Reading the interface of a minibinder against a Desulfovibrio SPOR domain

The binder covers a patch of strands, loops and helix edges on a SPOR domain-containing protein from Desulfovibrio, where exposed hydrophobic side chains lie among lysines and arginines. The structures and binding outcomes discussed here all come from computation, and none has been measured.

Target sequence: ASNARNAATPSAAQNQGQAPGATATQEQLYDYVFQAAAFKGEDDANRLRKRLEGRGLRTRLQKSGKVQLVMINLRGTERDADNLREELKRMKLGAPIQTSKKAVPGKSRKTAR

Starting binder, 76 residues: SEFERLVREFKRTYKRLKKAAQRGSSDIEKIYMKFFDIVSKLKKLMKKDPSLRKEFEKRDEDIRGFYYSLMMGEDQ

Here is the predicted structure of the unmutated complex.
Amino acid sequence: ASNARNAATPSAAQNQGQAPGATATQEQLYDYVFQAAAFKGEDDANRLRKRLEGRGLRTRLQKSGKVQLVMINLRGTERDADNLREELKRMKLGAPIQTSKKAVPGKSRKTAR
Amino acid sequence: SEFERLVREFKRTYKRLKKAAQRGSSDIEKIYMKFFDIVSKLKKLMKKDPSLRKEFEKRDEDIRGFYYSLMMGEDQ
């Protein structure tokens, strides 16, 4: 997803940190992989991919035998992953299956809450 | 009933899928093929008996959402 909402919009002269200093809250970044859907045909899978990518999500197909899996790759915080889960629910795709969550070494992102 | 059996099988298979996906198991294809079979059977039953569709709509939202996601690739 694009830079998520950046809760730090200008109207948010208020801060977004959970730290008492209020300047920034560092959250661990992860590389997530989600399995969002499965299809027998590549055309149907690509149709869903177009919808997801139109919403700013990074996707790819992963073939498992005769099944085409629509995968979503997300680099983000836990909050970003939760937002993705909610978006997919609103699209009537159900909860995606998280297949991987790997901490991004030595990196964190300053985020607002 | 056949409907209840299929819903139970759907739920059990969903749990299997989650475990297999987390492990990266080679079983994922077989699990999804089973899902497609269950969904096809559920669709037929609910088409013949609208009261079963009404019962299905009472199930957990996660189960219903996953069912509909599998239906996206099928002709309506």
């Amino acid at each position: 997803a694009s830079n998520a909402r950046n809760a730090a919009t200008p109207s948010a002269a208020q801060n977004q940190g959970q730290a008492p200093g209020a300047t920034a809250t560092q959250e661990q970044l992860y590389d997530y992989v989600f399995q969002a859907a499965a299809f027998k045909g590549e055309d149907d899978a690509n149709r869903l991919r177009k919808r997801l990518e139109g919403r700013g999500l990074r996707t790819r197909l992963q073939k498992s035998g005769k099944v085409q899996l629509v995968m979503i790759n997300l680099r983000g915080t836990e909050r970003d992953a939760d937002n993705l889960r909610e978006e997919l629910k609103r699209m009537k795709l159900g909860a995606p299956i998280q297949t991987s969550k790997k901490a991004v070494p030595g990196k964190s992102r300053k985020t607002a809450r | 009933s056949e409907f209840e059996r299929l819903v139970r099988e759907f739920k059990r298979t969903y749990k299997r899928l989650k475990k297999a996906a987390q492990r990266g198991s080679s079983d994922i294809e077989k699990i999804y093929m089973k899902f497609f079979d269950i969904v096809s059977k559920l669709k037929k039953l609910m088409k013949k008996d609208p009261s079963l569709r009404k019962e299905f709509e009472k199930r957990d939202e996660d189960i219903r959402g996953f069912y509909y996601s599998l239906m996206m690739g099928e002709d309506q």

At the outset, the binder's first helix rests Leu17 and Lys18 on target Ile97. Its second helix runs from target Leu69 and the Ser64 to Lys66 turn across to Phe39 and Lys40, and its fourth reaches target Lys89, Leu93 and Phe39. Replacements are always in the binder, and each mutant is compared with the current lead, initially this starting design.

Here is the call for F36Y/S69M/M72F: predicted binding is down. Binder Tyr36 gains a hydrogen bond to the backbone of target Ala38 but gives up the packing Phe36 had on target Phe39. In the fourth helix, Met69 adds target Ala36 and Ala37 to its Leu93 contact, while Phe72 keeps target Phe39 and trades Leu93 for Leu48 and Arg51. The new contacts apparently fail to repay the old ones, though no single replacement can be blamed.

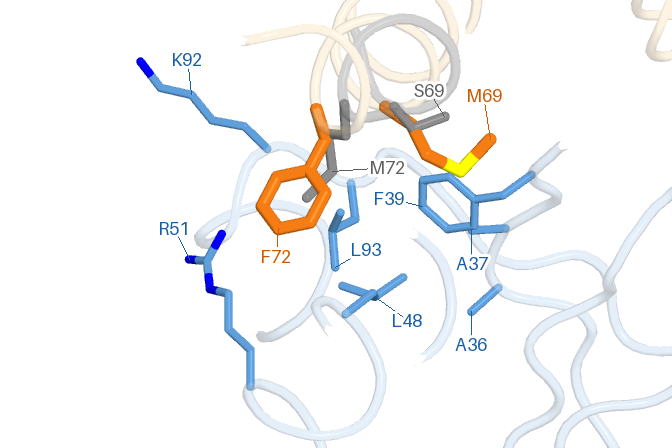
M72F and S69M near target Phe39, Leu48, Arg51 and Leu93, with old side chains gray, new ones orange and target residues blue. Each close-up shows one of several predicted models, with close polar atoms joined by dashes; the text counts only contacts that most of the models share.

As for Y68S, the binder ends up binding better in the model. Tyr68, in the fourth helix, only grazes target Lys92, whereas serine hydrogen bonds to that residue's backbone. Binder Ala21 also settles onto target Ile97. A small polar side chain probably lets the helix approach a loop that the bulky ring could make little use of. This becomes the current lead.

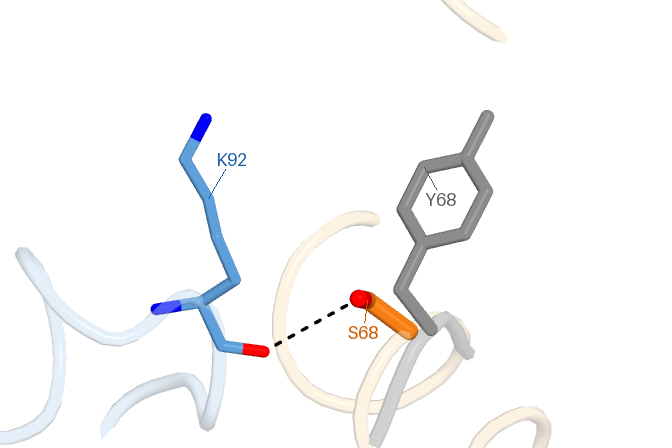
Y68S beside target Lys92.

Were the binder to take on M33D, the predicted result would be a large loss of binding. Met33, in the second helix, lightly touches target Lys40 and Val67. Aspartate merely brushes target Lys66, and binder Met72 loses its packing on target Phe39. Nearby lysines might seem to invite an acid, but no salt bridge forms, and a short charged group may unsettle the helix or be costly to shield from water.

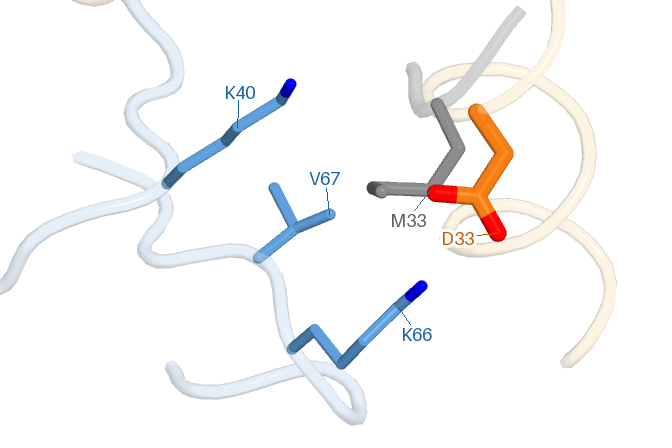
M33D with target Lys40, Lys66 and Val67.

The call for E55A/F66L/G73Q is that predicted binding is up. Binder position 55, in the third helix, has no steady target contact either way, and position 66 stays marginal, near target Gly94. The visible change is in the binder's closing loop. Gly73 hardly reaches target Phe39 and Asp44, but Gln73 packs on Phe39 and hydrogen bonds to the backbone of Ala38 and Lys40. That is a plausible source of the gain, although it is not tested alone. All three replacements join the current lead.

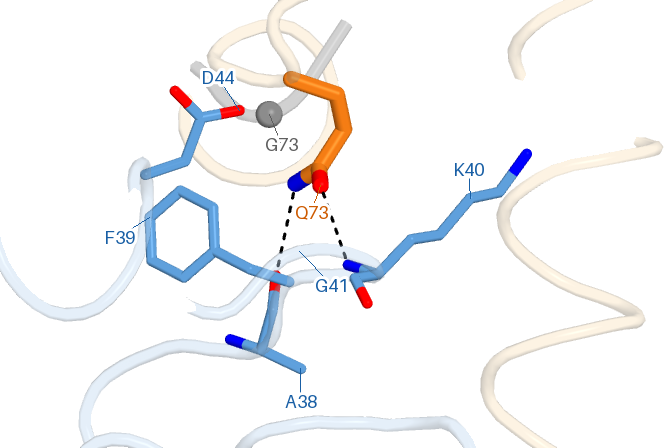
G73Q with target Ala38, Phe39, Lys40 and Asp44.

With L17M/A21M, the binder ends up binding much worse in the prediction. Both original first-helix residues pack on target Ile97. Met17 has no steady contact, Met21 reaches instead to target Leu69, Met71 and Thr99, and binder Ser68 loses its bond to target Lys92. The longer side chains seem to shift the binder out of a close fit.

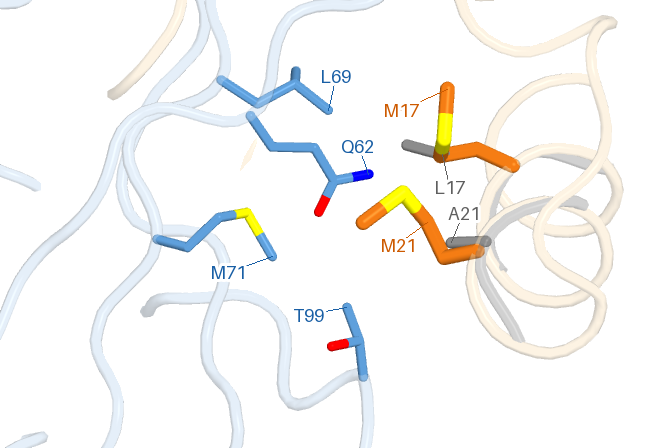
A21M and L17M near target Leu69, Met71 and Thr99, with the old binder laid onto the new pose.

Were the binder to take on I28N/F36L/E74A, a severe loss of binding would be expected. In the current lead, Ile28 packs on target Leu69, Phe36 on target Phe39 and Lys40, and Glu74 makes a backbone hydrogen bond with target Asp44, despite their like charges. The mutant cannot be placed reliably, so its contacts are unknown. Disturbing several separate footholds at once may simply be too much.

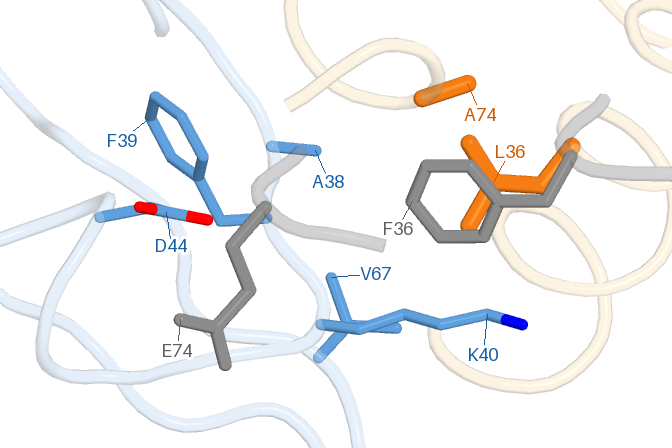
F36L and E74A with target Phe39, Lys40 and Asp44.

Here is the call for Q22L/L66W: predicted binding is sharply down. Locally, both look productive. Binder Leu22 packs on target Thr99, which glutamine only skimmed, and Trp66 packs on target Gly94 and Ile97 and hydrogen bonds to the Ala95 backbone. However, the bond from binder Ser68 to target Lys92 disappears. One reading is that the large indole props the fourth helix away from its preferred position.

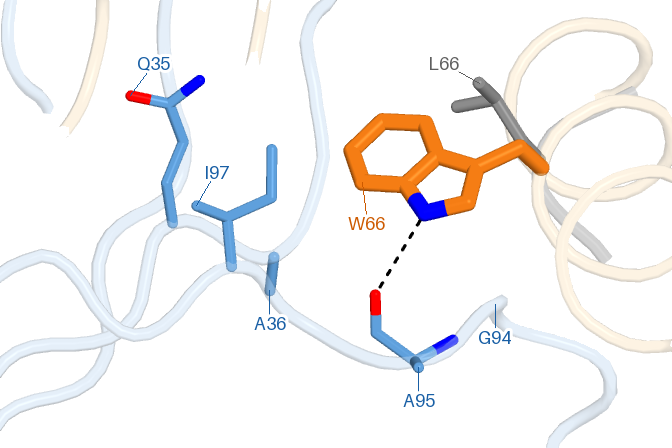
L66W with target Gly94, Ala95 and Ile97.

As for F10L/Q76N, modelled binding ends up far weaker. Neither binder position touches the target steadily, before or after. Elsewhere, binder Tyr32 gains packing on target Gln35 and Phe36 on target Ala38, while Met72 leaves target Leu93. These shifts do not readily explain so large a drop. Phe10, in the first helix, may support the binder's own fold.

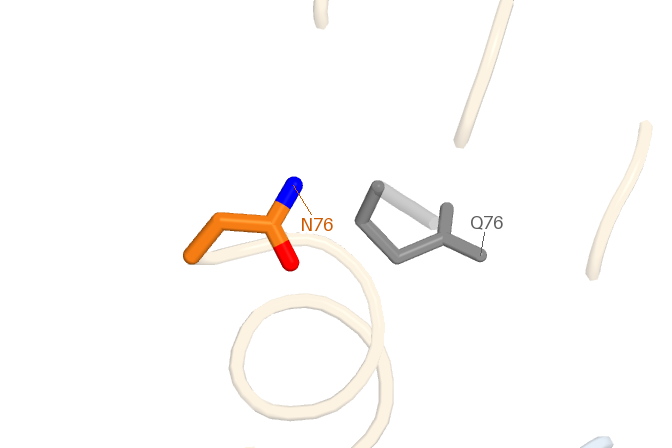
Q76N, with the old binder laid onto the new pose and no target residue close enough to draw.

Adopting E29G/D62E/Q73F would bring a large predicted loss of binding. Binder Glu29 lies along target Ser64 to Val67 and hydrogen bonds to the Lys66 backbone. Glycine keeps only a backbone bond to Ser64, which binder Ser26 now also engages. Phe73 still packs on target Phe39 but cannot make glutamine's hydrogen bonds, and Glu62 loses a faint contact with target Ala95. The Ser68 bond to target Lys92 goes too, so polar anchoring is stripped from several places.

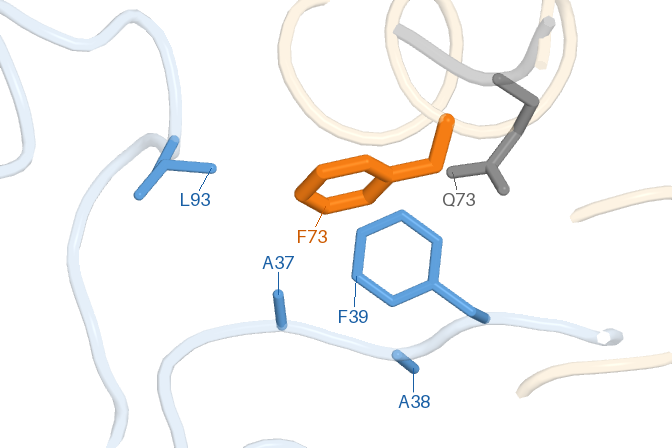
Q73F near target Ala38, Phe39 and Leu93, with the old binder laid onto the new pose.

For I28L/E29L/Y32Q, the call is that predicted binding falls steeply. This rewrites the second helix where it meets the target's strands. Besides the Ile28 and Glu29 contacts, it removes binder Tyr32, whose ring packs on target Ala38, Val67 and Leu69 while it hydrogen bonds to Gln35. No trustworthy pose emerges. Glutamine probably cannot replace that broad ring, but the three effects cannot be separated.

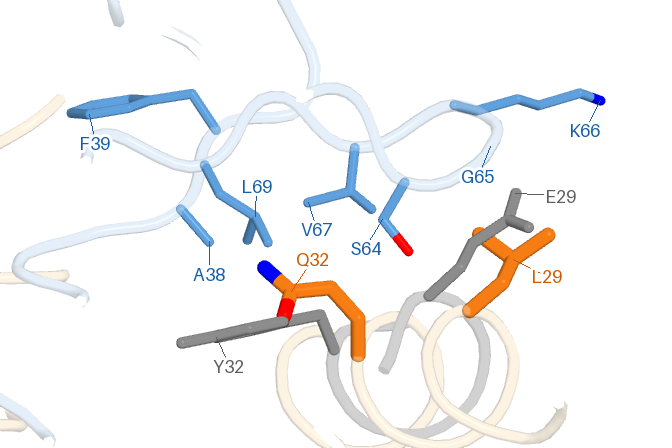
E29L and Y32Q near target Ala38, Ser64, Lys66, Val67 and Leu69, with the mutant laid onto the earlier design's pose.

As for F35L/Q76N, the binder ends up with better predicted binding. Neither second-helix position 35 nor terminal position 76 contacts the target steadily in either form, but binder Ser68 now packs on target Lys92 as well as bonding to it. Leu35 may adjust how the binder's helices fit together, though the contacts leave the cause open. Since Q76N appears in both a gain and a loss, F10L looks the likelier cause of the earlier drop. This mutant becomes the current lead.

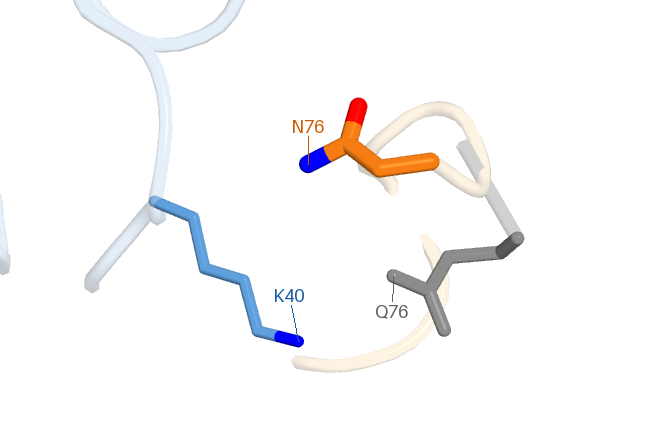
Q76N and target Lys40, with the old binder laid onto the new pose.

Were the binder to take on E61I/S68G, the model would expect a loss of binding. Binder Glu61 packs on target Lys89, which isoleucine scarcely reaches. Gly68 gives up serine's hydrogen bond and packing at target Lys92, and binder Glu74 loses a salt bridge with target Arg47. Smallness alone does not seem enough at position 68, since glycine has no hydroxyl and also tends to loosen helices.

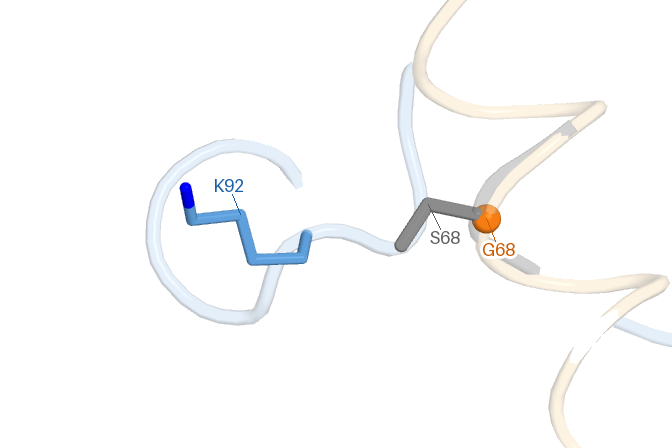
S68G beside target Lys92.

Here is the call for F36Y/E61L: predicted binding is far down. Binder Tyr36 again bonds to the target Ala38 backbone and keeps Lys40 while losing Phe39, and Leu61 has no steady hold on target Lys89. Binder Ser68 stops packing on target Lys92, and Glu74 parts from target Asp44. Both mutants carrying Tyr36 make the same trade, which suggests a poor exchange, although neither isolates it.

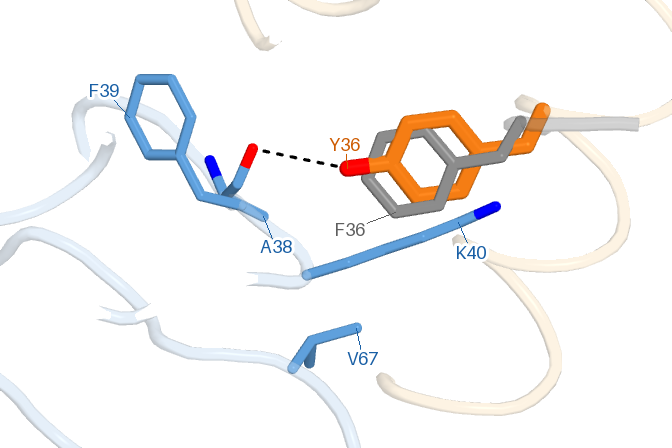
F36Y with target Ala38, Phe39, Lys40 and Val67.

With F36E alone, the binder ends up binding much worse in the model. Glu36 forms a salt bridge with target Lys40, and binder Glu61 gains one with target Lys89. Yet the packing of position 36 on target Phe39 is gone, Ser68 lets go of target Lys92, and Met72 leaves target Leu93. This single replacement is the clearest evidence for Phe36. Exposed salt bridges compete with water and apparently cannot substitute for ring-on-ring packing here.

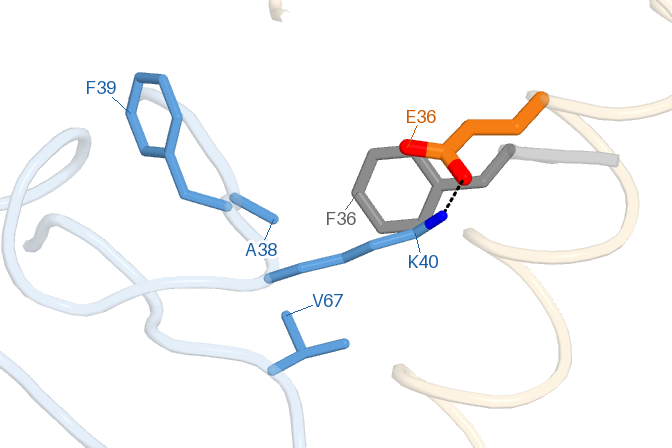
F36E with target Ala38, Phe39, Lys40 and Val67.

Taking on Y14I/S69W/Q73L would mean a major loss of predicted binding. Binder Ile14 drops tyrosine's slight contact with target Ala95. Trp69 spreads over target Ala37, Ala38 and Phe39 as well as Leu93, and Leu73 keeps Phe39 but forfeits glutamine's backbone bonds. Binder Tyr32 gains packing on target Gln35, but Met72 loses target Phe39 and Ser68 loses target Lys92. The tryptophan may be crowding out its neighbors.

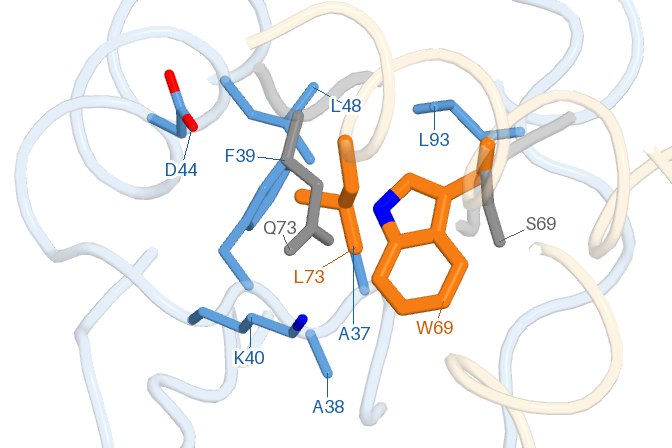
S69W and Q73L with target Ala37, Ala38, Phe39, Lys40 and Leu93.

The call for K18F/F36S/M72W is that predicted binding is greatly reduced. The current lead has Lys18 on target Ile97, with Phe36 and Met72 both on target Phe39. The mutant has no dependable pose to inspect. Removing one partner of Phe39 while enlarging another plausibly spoils that hydrophobic cluster, and the change at position 18 may contribute.

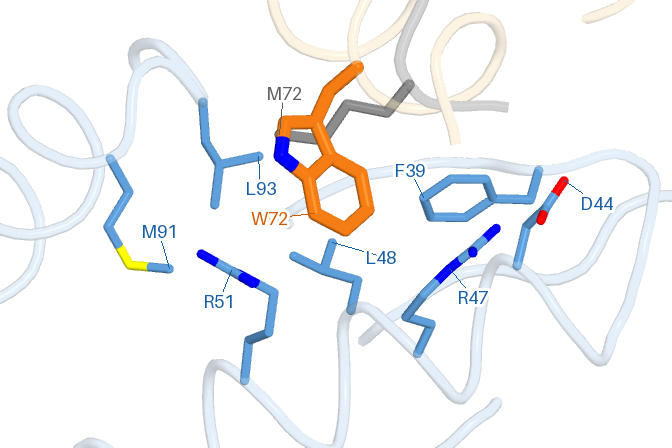
M72W with target Phe39, Arg47, Leu48, Arg51 and Leu93.

The best design overall carries F35L/E55A/F66L/Y68S/G73Q/Q76N. It is predicted to bind far better than the start, and its interface is modelled with confidence.

Final binder: SEFERLVREFKRTYKRLKKAAQRGSSDIEKIYMKLFDIVSKLKKLMKKDPSLRKAFEKRDEDIRGLYSSLMMQEDN

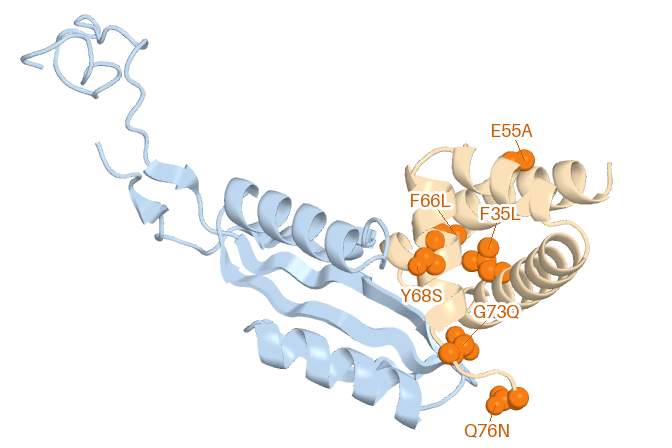
The whole final complex, with the target pale blue, the binder pale orange and side chains that differ from the start as orange spheres.

The predictions favor a binder that surrounds target Phe39 with a phenylalanine at position 36, a flexible methionine at 72 and a glutamine at 73 that also bonds to the target backbone. They favor a small hydrogen-bonding residue at 68 for the target Lys92 backbone, with a small neighbor at 69 against target Leu93. Across the strands, the preferred design keeps hydrophobic Ile28 and aromatic Tyr32 on target Leu69, Glu29 along the Ser64 to Lys66 turn, and Leu17, Lys18 and Ala21 around target Ile97. Binder Glu61 and Glu74 meet target Lys89 and Arg47 at the edges. The evidence is firmest at binder positions 33, 36 and 68, which are changed singly.

The predictions argue against acids at binder positions 33 and 36 and, less directly, against added bulk at 21, 66, 69 and 72 or a purely hydrophobic residue at 73. They also counsel care with residues such as binder Phe10 that make no steady target contact. A new contact here is worth little if it displaces the packing around target Phe39 or the bond to target Lys92.